# Shaping a minibinder for ribosomal protein uL23

The binder covers a mixed surface of strands, loops and helices on the large ribosomal subunit protein uL23 from the Terrabacteria group. Nonpolar side chains fill much of this surface, with charged ones alongside.

Target sequence: MEARDILKRPVITELSSEQMAEQKYTFEVDTRANKTEVKNAVETIFGVKVEKVNIMNYKGKKKRVGRYTGLTNKRRKAVVTLAEGEIELFEM

Starting 64-residue binder: ESLEEVVEEFYEALRKLSKKLSRKQKRQILYMYINFIRYQSESEEEFEYYSNLLRKIFEEILSQ

Folding the sequences together gives this model.
């Protein structure tokens, strides 16, 4: 699975933005992605060294259609802690 | 997700959180998105187009 398929998008909230001071960055990732795949994707995309990856799984939301209740799509988020520094702008 | 959607998400995130974010935090978020767009773009032209949009949004948010 390629890095672009693993990282779906950055997640910016009040909490995740505060965590950037602790070298932590939050992303929504593919529901099949493991810690190693997330680490490699982040290192490749952002040119950084990752110390730690914490995975959080979110089950789908309940959705009611008549008498039936189903779940929307599951989501997976990863909080990535950098070994050093912060995400910088790369010069090409 | 399309690159247009990524840019829209960037704008909405900064717009909603601007008063709670420092200038440094906004810059960090900008850099994260530019690097992300660089990897997702299929051409230099596509990257330049969307990175310039991100920078324009960033400057507008800072001017508020």
């Amino acid at each position: 699975m390629e890095a672009r398929d693993i990282l779906k998008r950055p997640v910016i909230t009040e909490l995740s933005s505060e965590q950037m001071a602790e070298q932590k960055y939050t992303f929504e990732v593919d529901t099949r992605a493991n810690k190693t795949e997330v680490k490699n994707a982040v290192e490749t995309i952002f040119g950084v060294k990752v110390e730690k990856v914490n995975i959080m799984n979110y089950k789908g939301k309940k959705k009611r259609v008549g008498r039936y209740t189903g779940l929307t799509n599951k989501r997976r988020k990863a909080v990535v802690t950098l070994a050093e520094g912060e995400i910088e702008l790369f010069e090409m | 997700e399309s690159l247009e959607e990524v840019v829209e998400e960037f704008y909405e995130a900064l717009r909603k959180l601007s008063k709670k974010l420092s200038r440094k935090q906004k810059r960090q978020i900008l850099y994260m998105y530019i690097n992300f767009i660089r990897y997702q773009s299929e051409s230099e032209e596509e990257f330049e187009y969307y990175s310039n949009l991100l920078r324009k949004i960033f400057e507008e948010i800072l001017s508020q």

The binder's first helix runs past target Arg9, Ile12 and Glu14. Its second covers target Pro10, Met20, Phe27 and Phe46 and reaches the loop around Leu89. Each variant is built on the best design so far, called the working design, and compared with it. All structures and effects on binding are a model's predictions, untested by experiment.

## 1. Glu9→Leu + Tyr39→Gln

Binder Glu9 forms a salt bridge with target Arg9, while binder Tyr39 rests against target Ala3, Arg4, Thr44 and Ile45. Replacing both is computed to be strongly unfavorable. The leucine only grazes Arg9, and the glutamine retains just Ile45. Losing the charge pair is a plausible cause, although the two substitutions are not separated.

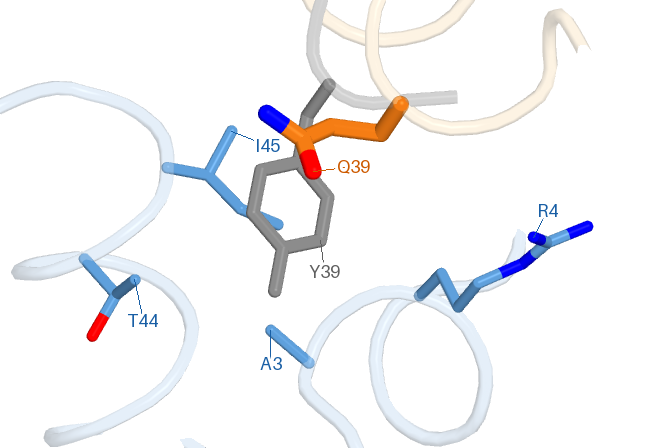
Tyr39→Gln beside target Ala3, Arg4, Thr44 and Ile45, with the old side chain gray, the new one orange and target residues blue. Each close-up shows one of several predicted models, with close polar atoms joined by dashes; a bond that most other predictions lack is treated as absent in the text.

## 2. Tyr31→Lys

Tyr31, in the binder's second helix, lies against target Glu88 and Leu89. Lysine here is computed to be unfavorable. It keeps only the Leu89 contact, and binder Gln28 loses its hydrogen bond to target Glu86. A broad ring probably covers this loop better than a flexible chain does.

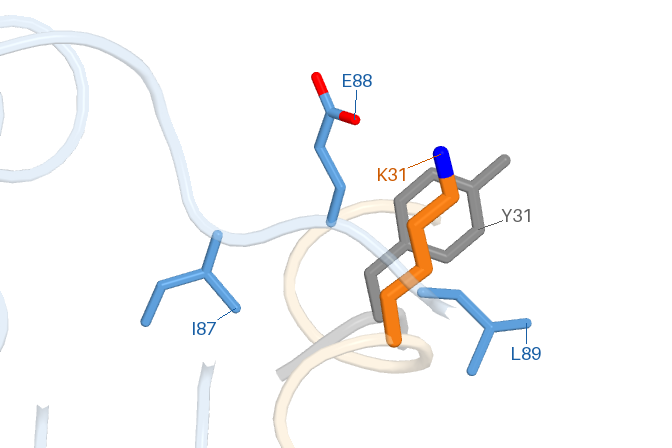
Tyr31→Lys with target Ile87, Glu88 and Leu89.

## 3. Gln25→Glu + Arg38→Trp

Binder Gln25 hydrogen-bonds to the backbone of target Ser17, and binder Arg38 touches target Met92. The computed effect of this pair is strongly unfavorable. The glutamate finds no lasting partner, and the tryptophan merely brushes target Phe90. Two contacts are given up with little in return at either position, which may explain the result.

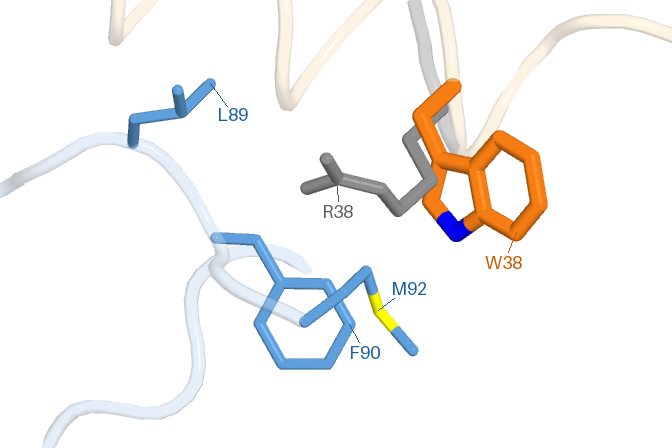
Arg38→Trp near target Leu89, Phe90 and Met92.

## 4. Lys20→Arg + Gln25→Ile

Binder Lys20 pairs with target Glu14, and binder Gln25 bonds to the target backbone at Ser17. This variant is computed to be favorable and becomes the working design. Arginine preserves the salt bridge, isoleucine settles against target Met20, and binder Leu21 gains contact with target Ser17. Nonpolar packing on methionine may be worth more than the lost hydrogen bond, though the arginine could also contribute.

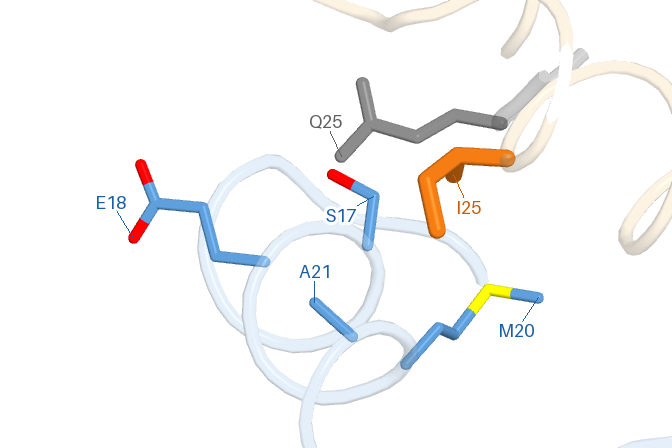
Gln25→Ile with target Ser17, Glu18, Met20 and Ala21.

## 5. Ala13→Met + Leu21→Arg

Binder Ala13 sits against target Ile12, and Leu21, in the loop after the binder's first helix, touches target Ser17. Together the substitutions are computed to be highly unfavorable. Methionine still meets Ile12, while the new arginine bonds to target Glu14 and Ser17. However, binder Arg20 loses its bridge to Glu14 and binder Tyr33 leaves Ile12, suggesting that the longer side chains displace existing partners.

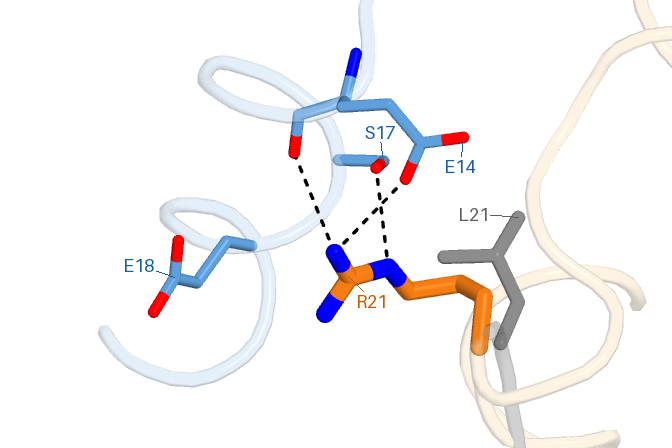
Leu21→Arg beside target Glu14, Ser17 and Glu18.

## 6. Ala13→Lys + Arg38→Asp

Binder Ala13 contacts target Ile12, whereas binder Arg38 now only skims target Phe90 and Met92. The outcome is computed to be strongly unfavorable. The binder cannot be placed reliably, so there are no contacts to interpret. A long, charged side chain beside Ile12 is one possible problem, and the charge reversal at binder position 38 is another.

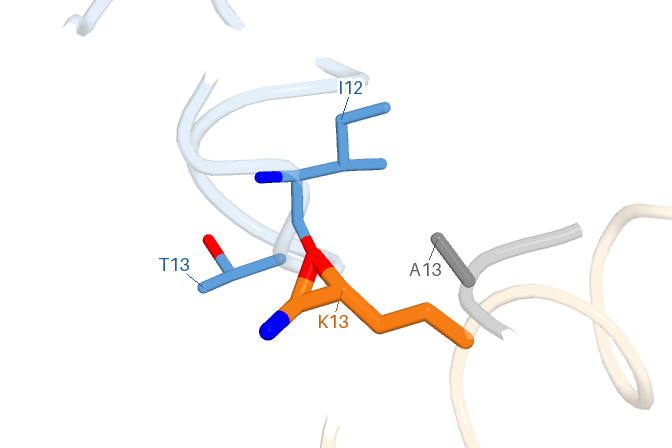
Ala13→Lys with target Ile12 and Thr13.

## 7. Val6→Ile

Val6, in the binder's first helix, has no persistent contact with the target. Isoleucine is computed to be favorable and is carried forward. Larger by one carbon, it just reaches target Lys8 and Arg9. Such light contact is a thin explanation, and isoleucine's greater helix propensity may also help.

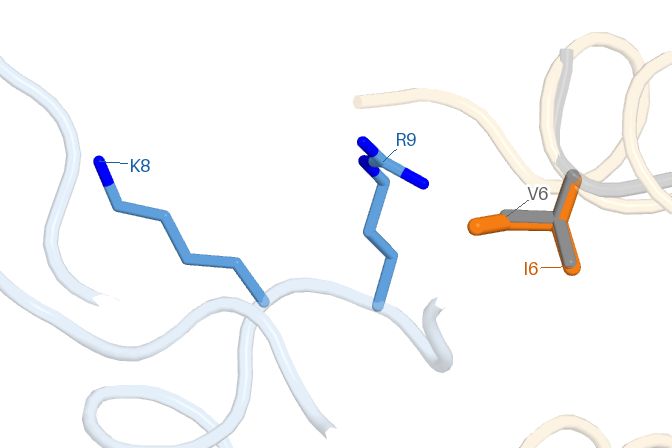
Val6→Ile near target Lys8 and Arg9.

## 8. Tyr31→Lys

In the updated working design, binder Tyr31 still covers target Glu88 and Leu89. The change to lysine is computed to be unfavorable. This time it forms a salt bridge with Glu88 and touches Leu89, while binder Asn35 loses its Leu89 contact. The charge pair apparently does not repay the loss of the ring.

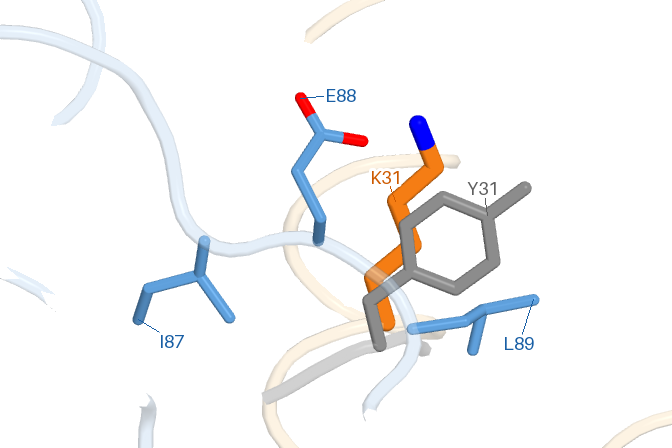
Tyr31→Lys beside target Ile87, Glu88 and Leu89.

## 9. Glu9→Asn + Met32→Ile

Binder Glu9 pairs with target Arg9, and binder Met32 nestles among target Pro10, Tyr25, Phe27 and Phe46. This combination is computed to be unfavorable. Neutral asparagine forfeits the salt bridge. The branched isoleucine picks up target Met20 and Ile87 but no longer reaches Phe27. Either the missing charge or the altered fit could be responsible.

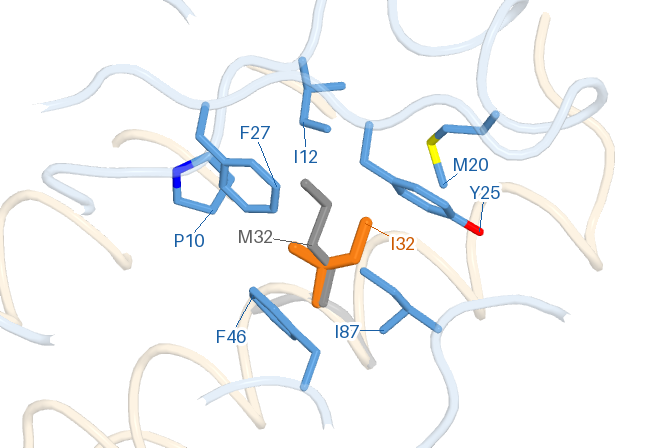
Met32→Ile among target Pro10, Met20, Tyr25, Phe27, Phe46 and Ile87.

## 10. Ile6→Thr + Leu21→Ala

Binder Ile6 lightly touches target Lys8 and Arg9, and binder Leu21 leans on target Ser17. The paired change is computed to be very unfavorable. Neither smaller residue keeps a regular contact, and the bridge from binder Arg20 to target Glu14 disappears. Trimming both sites may let the first helix shift.

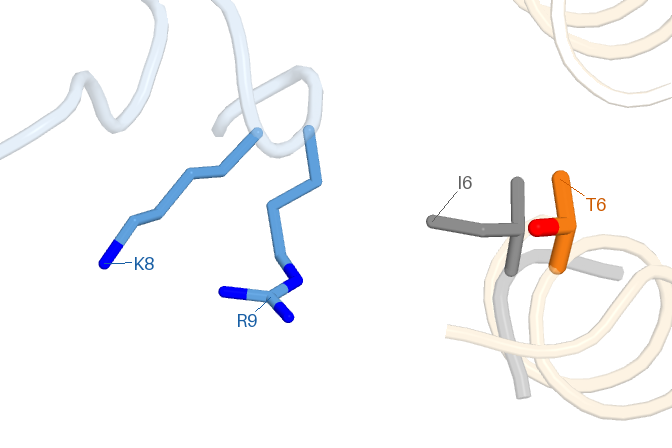
Ile6→Thr with target Lys8 and Arg9.

## 11. Lys24→Leu + Gln40→Gly

Binder Lys24 forms a salt bridge with target Glu86, and binder Gln40 grazes target Arg4 and Leu7. The variant is computed to be unfavorable by a wide margin. Leucine hardly meets Glu86, glycine has no stable contact, and binder Arg20 again loses its bridge. Lost charge pairs and glycine's tendency to loosen helices are both plausible causes.

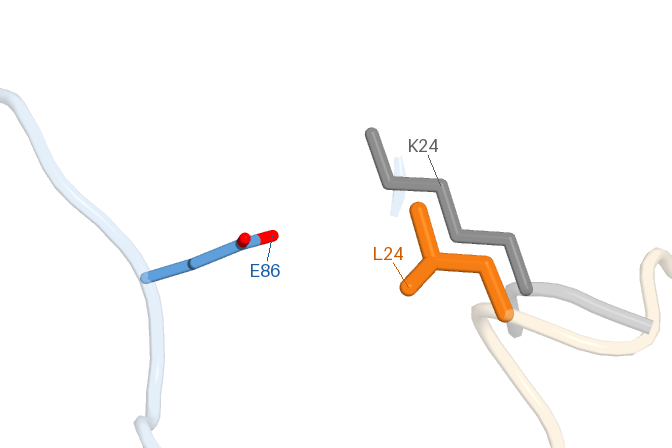
Lys24→Leu beside target Glu86.

## 12. Tyr31→Lys + Tyr39→Ser

Binder Tyr31 lies on target Glu88 and Leu89, and binder Tyr39 on target Ala3, Arg4, Thr44 and Ile45. Replacing both is computed to be roughly neutral, so the working design stands. Lysine pairs with Glu88, serine keeps Ile45, and binder Gln40 gains hydrogen bonds to target Arg4. Since Tyr31→Lys alone is unfavorable in the same design, the serine appears to offset its cost.

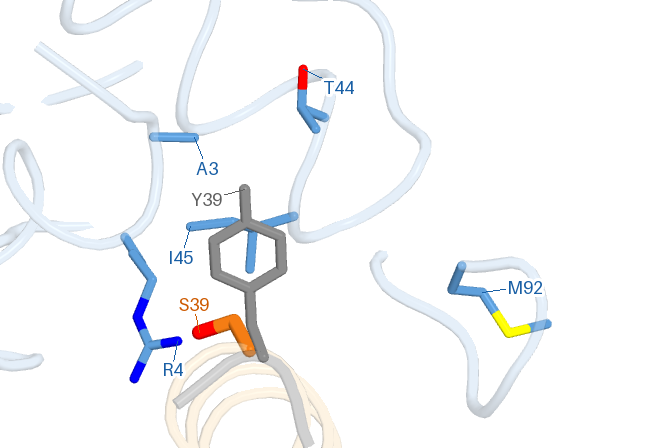
Tyr39→Ser with target Ala3, Arg4, Thr44, Ile45 and Met92.

## 13. Glu9→Asp

Binder Glu9 both lies along target Arg9 and pairs with its charge. Aspartate, one methylene shorter, is computed to be unfavorable. The salt bridge survives but the packing does not, which suggests that this position needs length as well as negative charge.

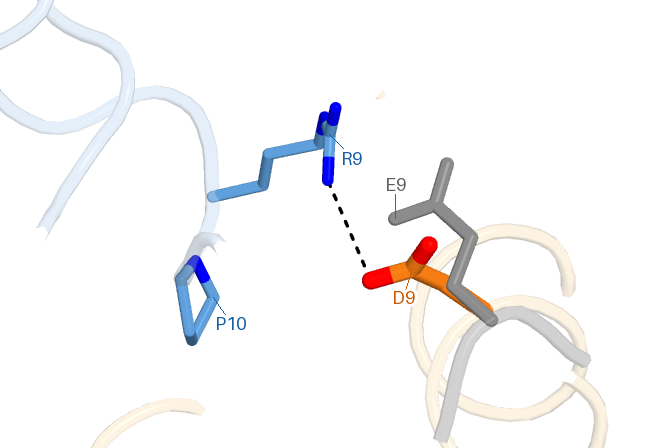
Glu9→Asp near target Arg9 and Pro10.

## 14. Glu1→Pro + Tyr39→Ser

Glu1, at the binder's amino terminus, touches target Arg9, while binder Tyr39 spans target Ala3, Arg4, Thr44 and Ile45. The pair is computed to be favorable, and both substitutions enter the working design. Proline maintains the Arg9 contact and serine stays on Ile45. As in variant 12, binder Gln40 gains hydrogen bonds to target Arg4, involving the backbone of each. Removing the bulky ring may allow this closer approach, although proline's share is unresolved.

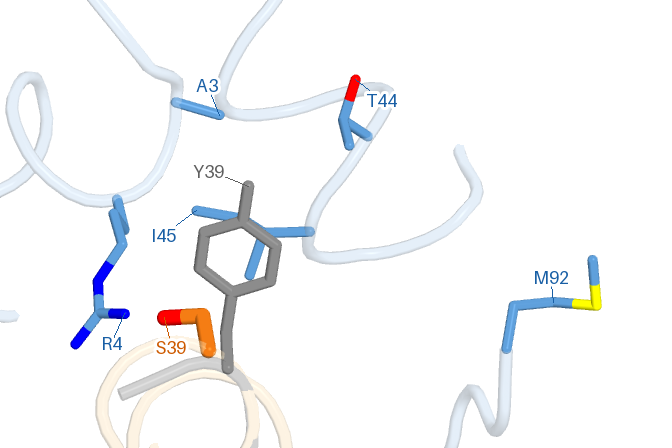
Tyr39→Ser beside target Ala3, Arg4, Thr44, Ile45 and Met92.

## 15. Leu17→Tyr

Leu17, in the binder's first helix, rests on target Thr13 and Glu14. Tyrosine is computed to make little difference and is not retained. It adds contact with target Ile12 and a hydrogen bond to the Glu14 backbone. The cost of stripping water from these polar groups may cancel the gain.

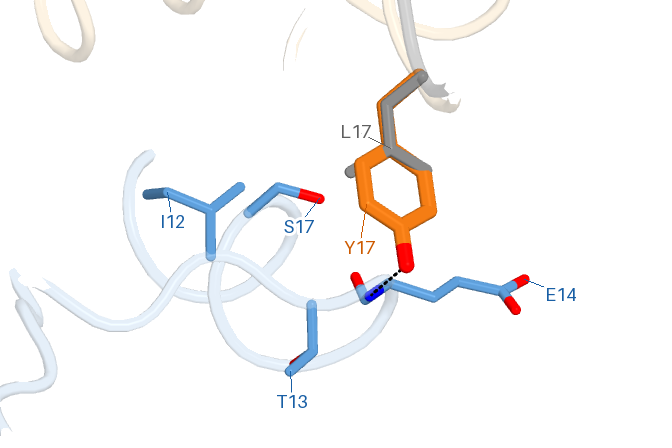
Leu17→Tyr with target Ile12, Thr13, Glu14 and Ser17.

## 16. Phe36→Trp

Binder Phe36 covers the target from Leu7 through Pro10. With tryptophan, predicted binding is essentially unchanged, and phenylalanine stays. The indole keeps target Lys8, Arg9 and Pro10 but exchanges packing on Leu7 for a hydrogen bond to its backbone, apparently an even trade.

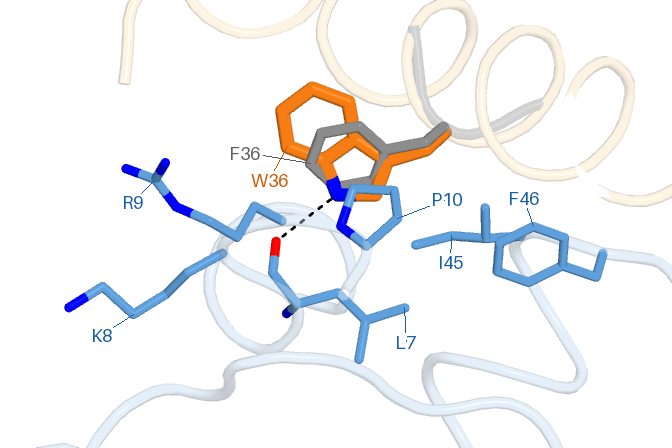
Phe36→Trp with target Leu7 through Pro10, Ile45 and Phe46.

## 17. Leu21→Ile + Phe36→Leu

Binder Leu21 meets target Ser17, and binder Phe36 lies along target Leu7 through Pro10. The computed result is about neutral, and neither substitution is kept. Isoleucine only skims Ser17, and the new leucine holds just target Arg9 and Pro10. Added contacts elsewhere, including binder Leu17 with target Ile12, may compensate.

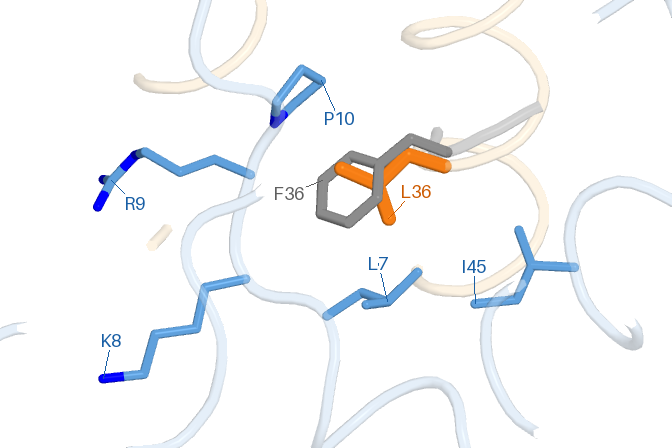
Phe36→Leu near target Leu7 through Pro10 and Ile45.

## 18. Asn35→Ser + Ser39→Gly

Binder Asn35 touches target Phe46 and hydrogen-bonds to the target backbone at Glu88 and Phe90, while binder Ser39 meets target Ile45. Shortening both is computed to be unfavorable. The new serine keeps Phe46 but loses the backbone bonds, and glycine leaves Ile45. A looser hold on the target loop, a more flexible binder helix, or both could account for this.

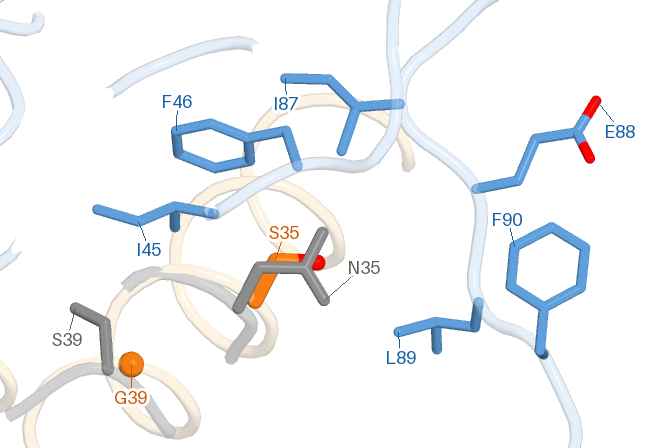
Asn35→Ser + Ser39→Gly with target Ile45, Phe46 and Ile87 through Phe90.

## What the predictions favor

The best design is variant 14, which carries Glu1→Pro + Val6→Ile + Lys20→Arg + Gln25→Ile + Tyr39→Ser. It is computed to be far more favorable than the start, and its interface is predicted with confidence.

Final sequence: PSLEEIVEEFYEALRKLSKRLSRKIKRQILYMYINFIRSQSESEEEFEYYSNLLRKIFEEILSQ

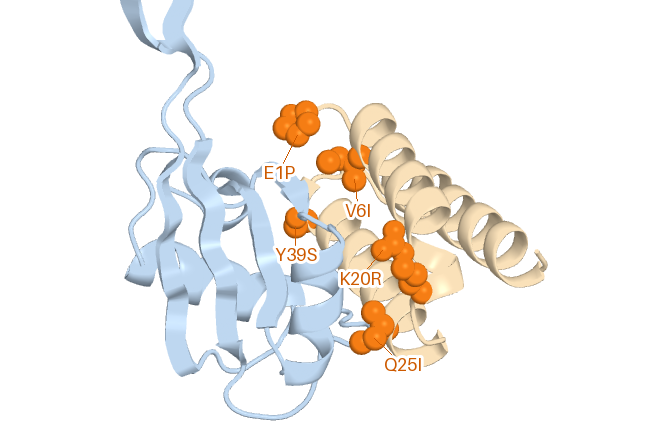
The final complex, with the target pale blue, the binder pale orange and side chains that differ from the start as orange spheres.

The predictions favor a nonpolar center, where binder Ile25, Ile29, Met32, Tyr33 and Phe36 together cover target Pro10, Ile12, Met20 and Phe27. Binder position 36 tolerates other large hydrophobic residues and position 17 accepts leucine or tyrosine, while position 31 does better with tyrosine than lysine, and position 6 with isoleucine than valine.

Around this center, the favored design pairs binder Glu9, Arg20 and Lys24 with target Arg9, Glu14 and Glu86, respectively. Binder Asn35 and Gln40 hydrogen-bond to the target backbone, and a small serine at binder position 39 seems to make room for the latter.

On the binder, the predictions argue against shortening Glu9. With less certainty, because these changes come in pairs, they also discourage neutralizing Glu9 or Lys24, enlarging Ala13, shrinking or charging Leu21, shortening Asn35, replacing Arg38 with tryptophan or aspartate, and putting glycine in the second helix.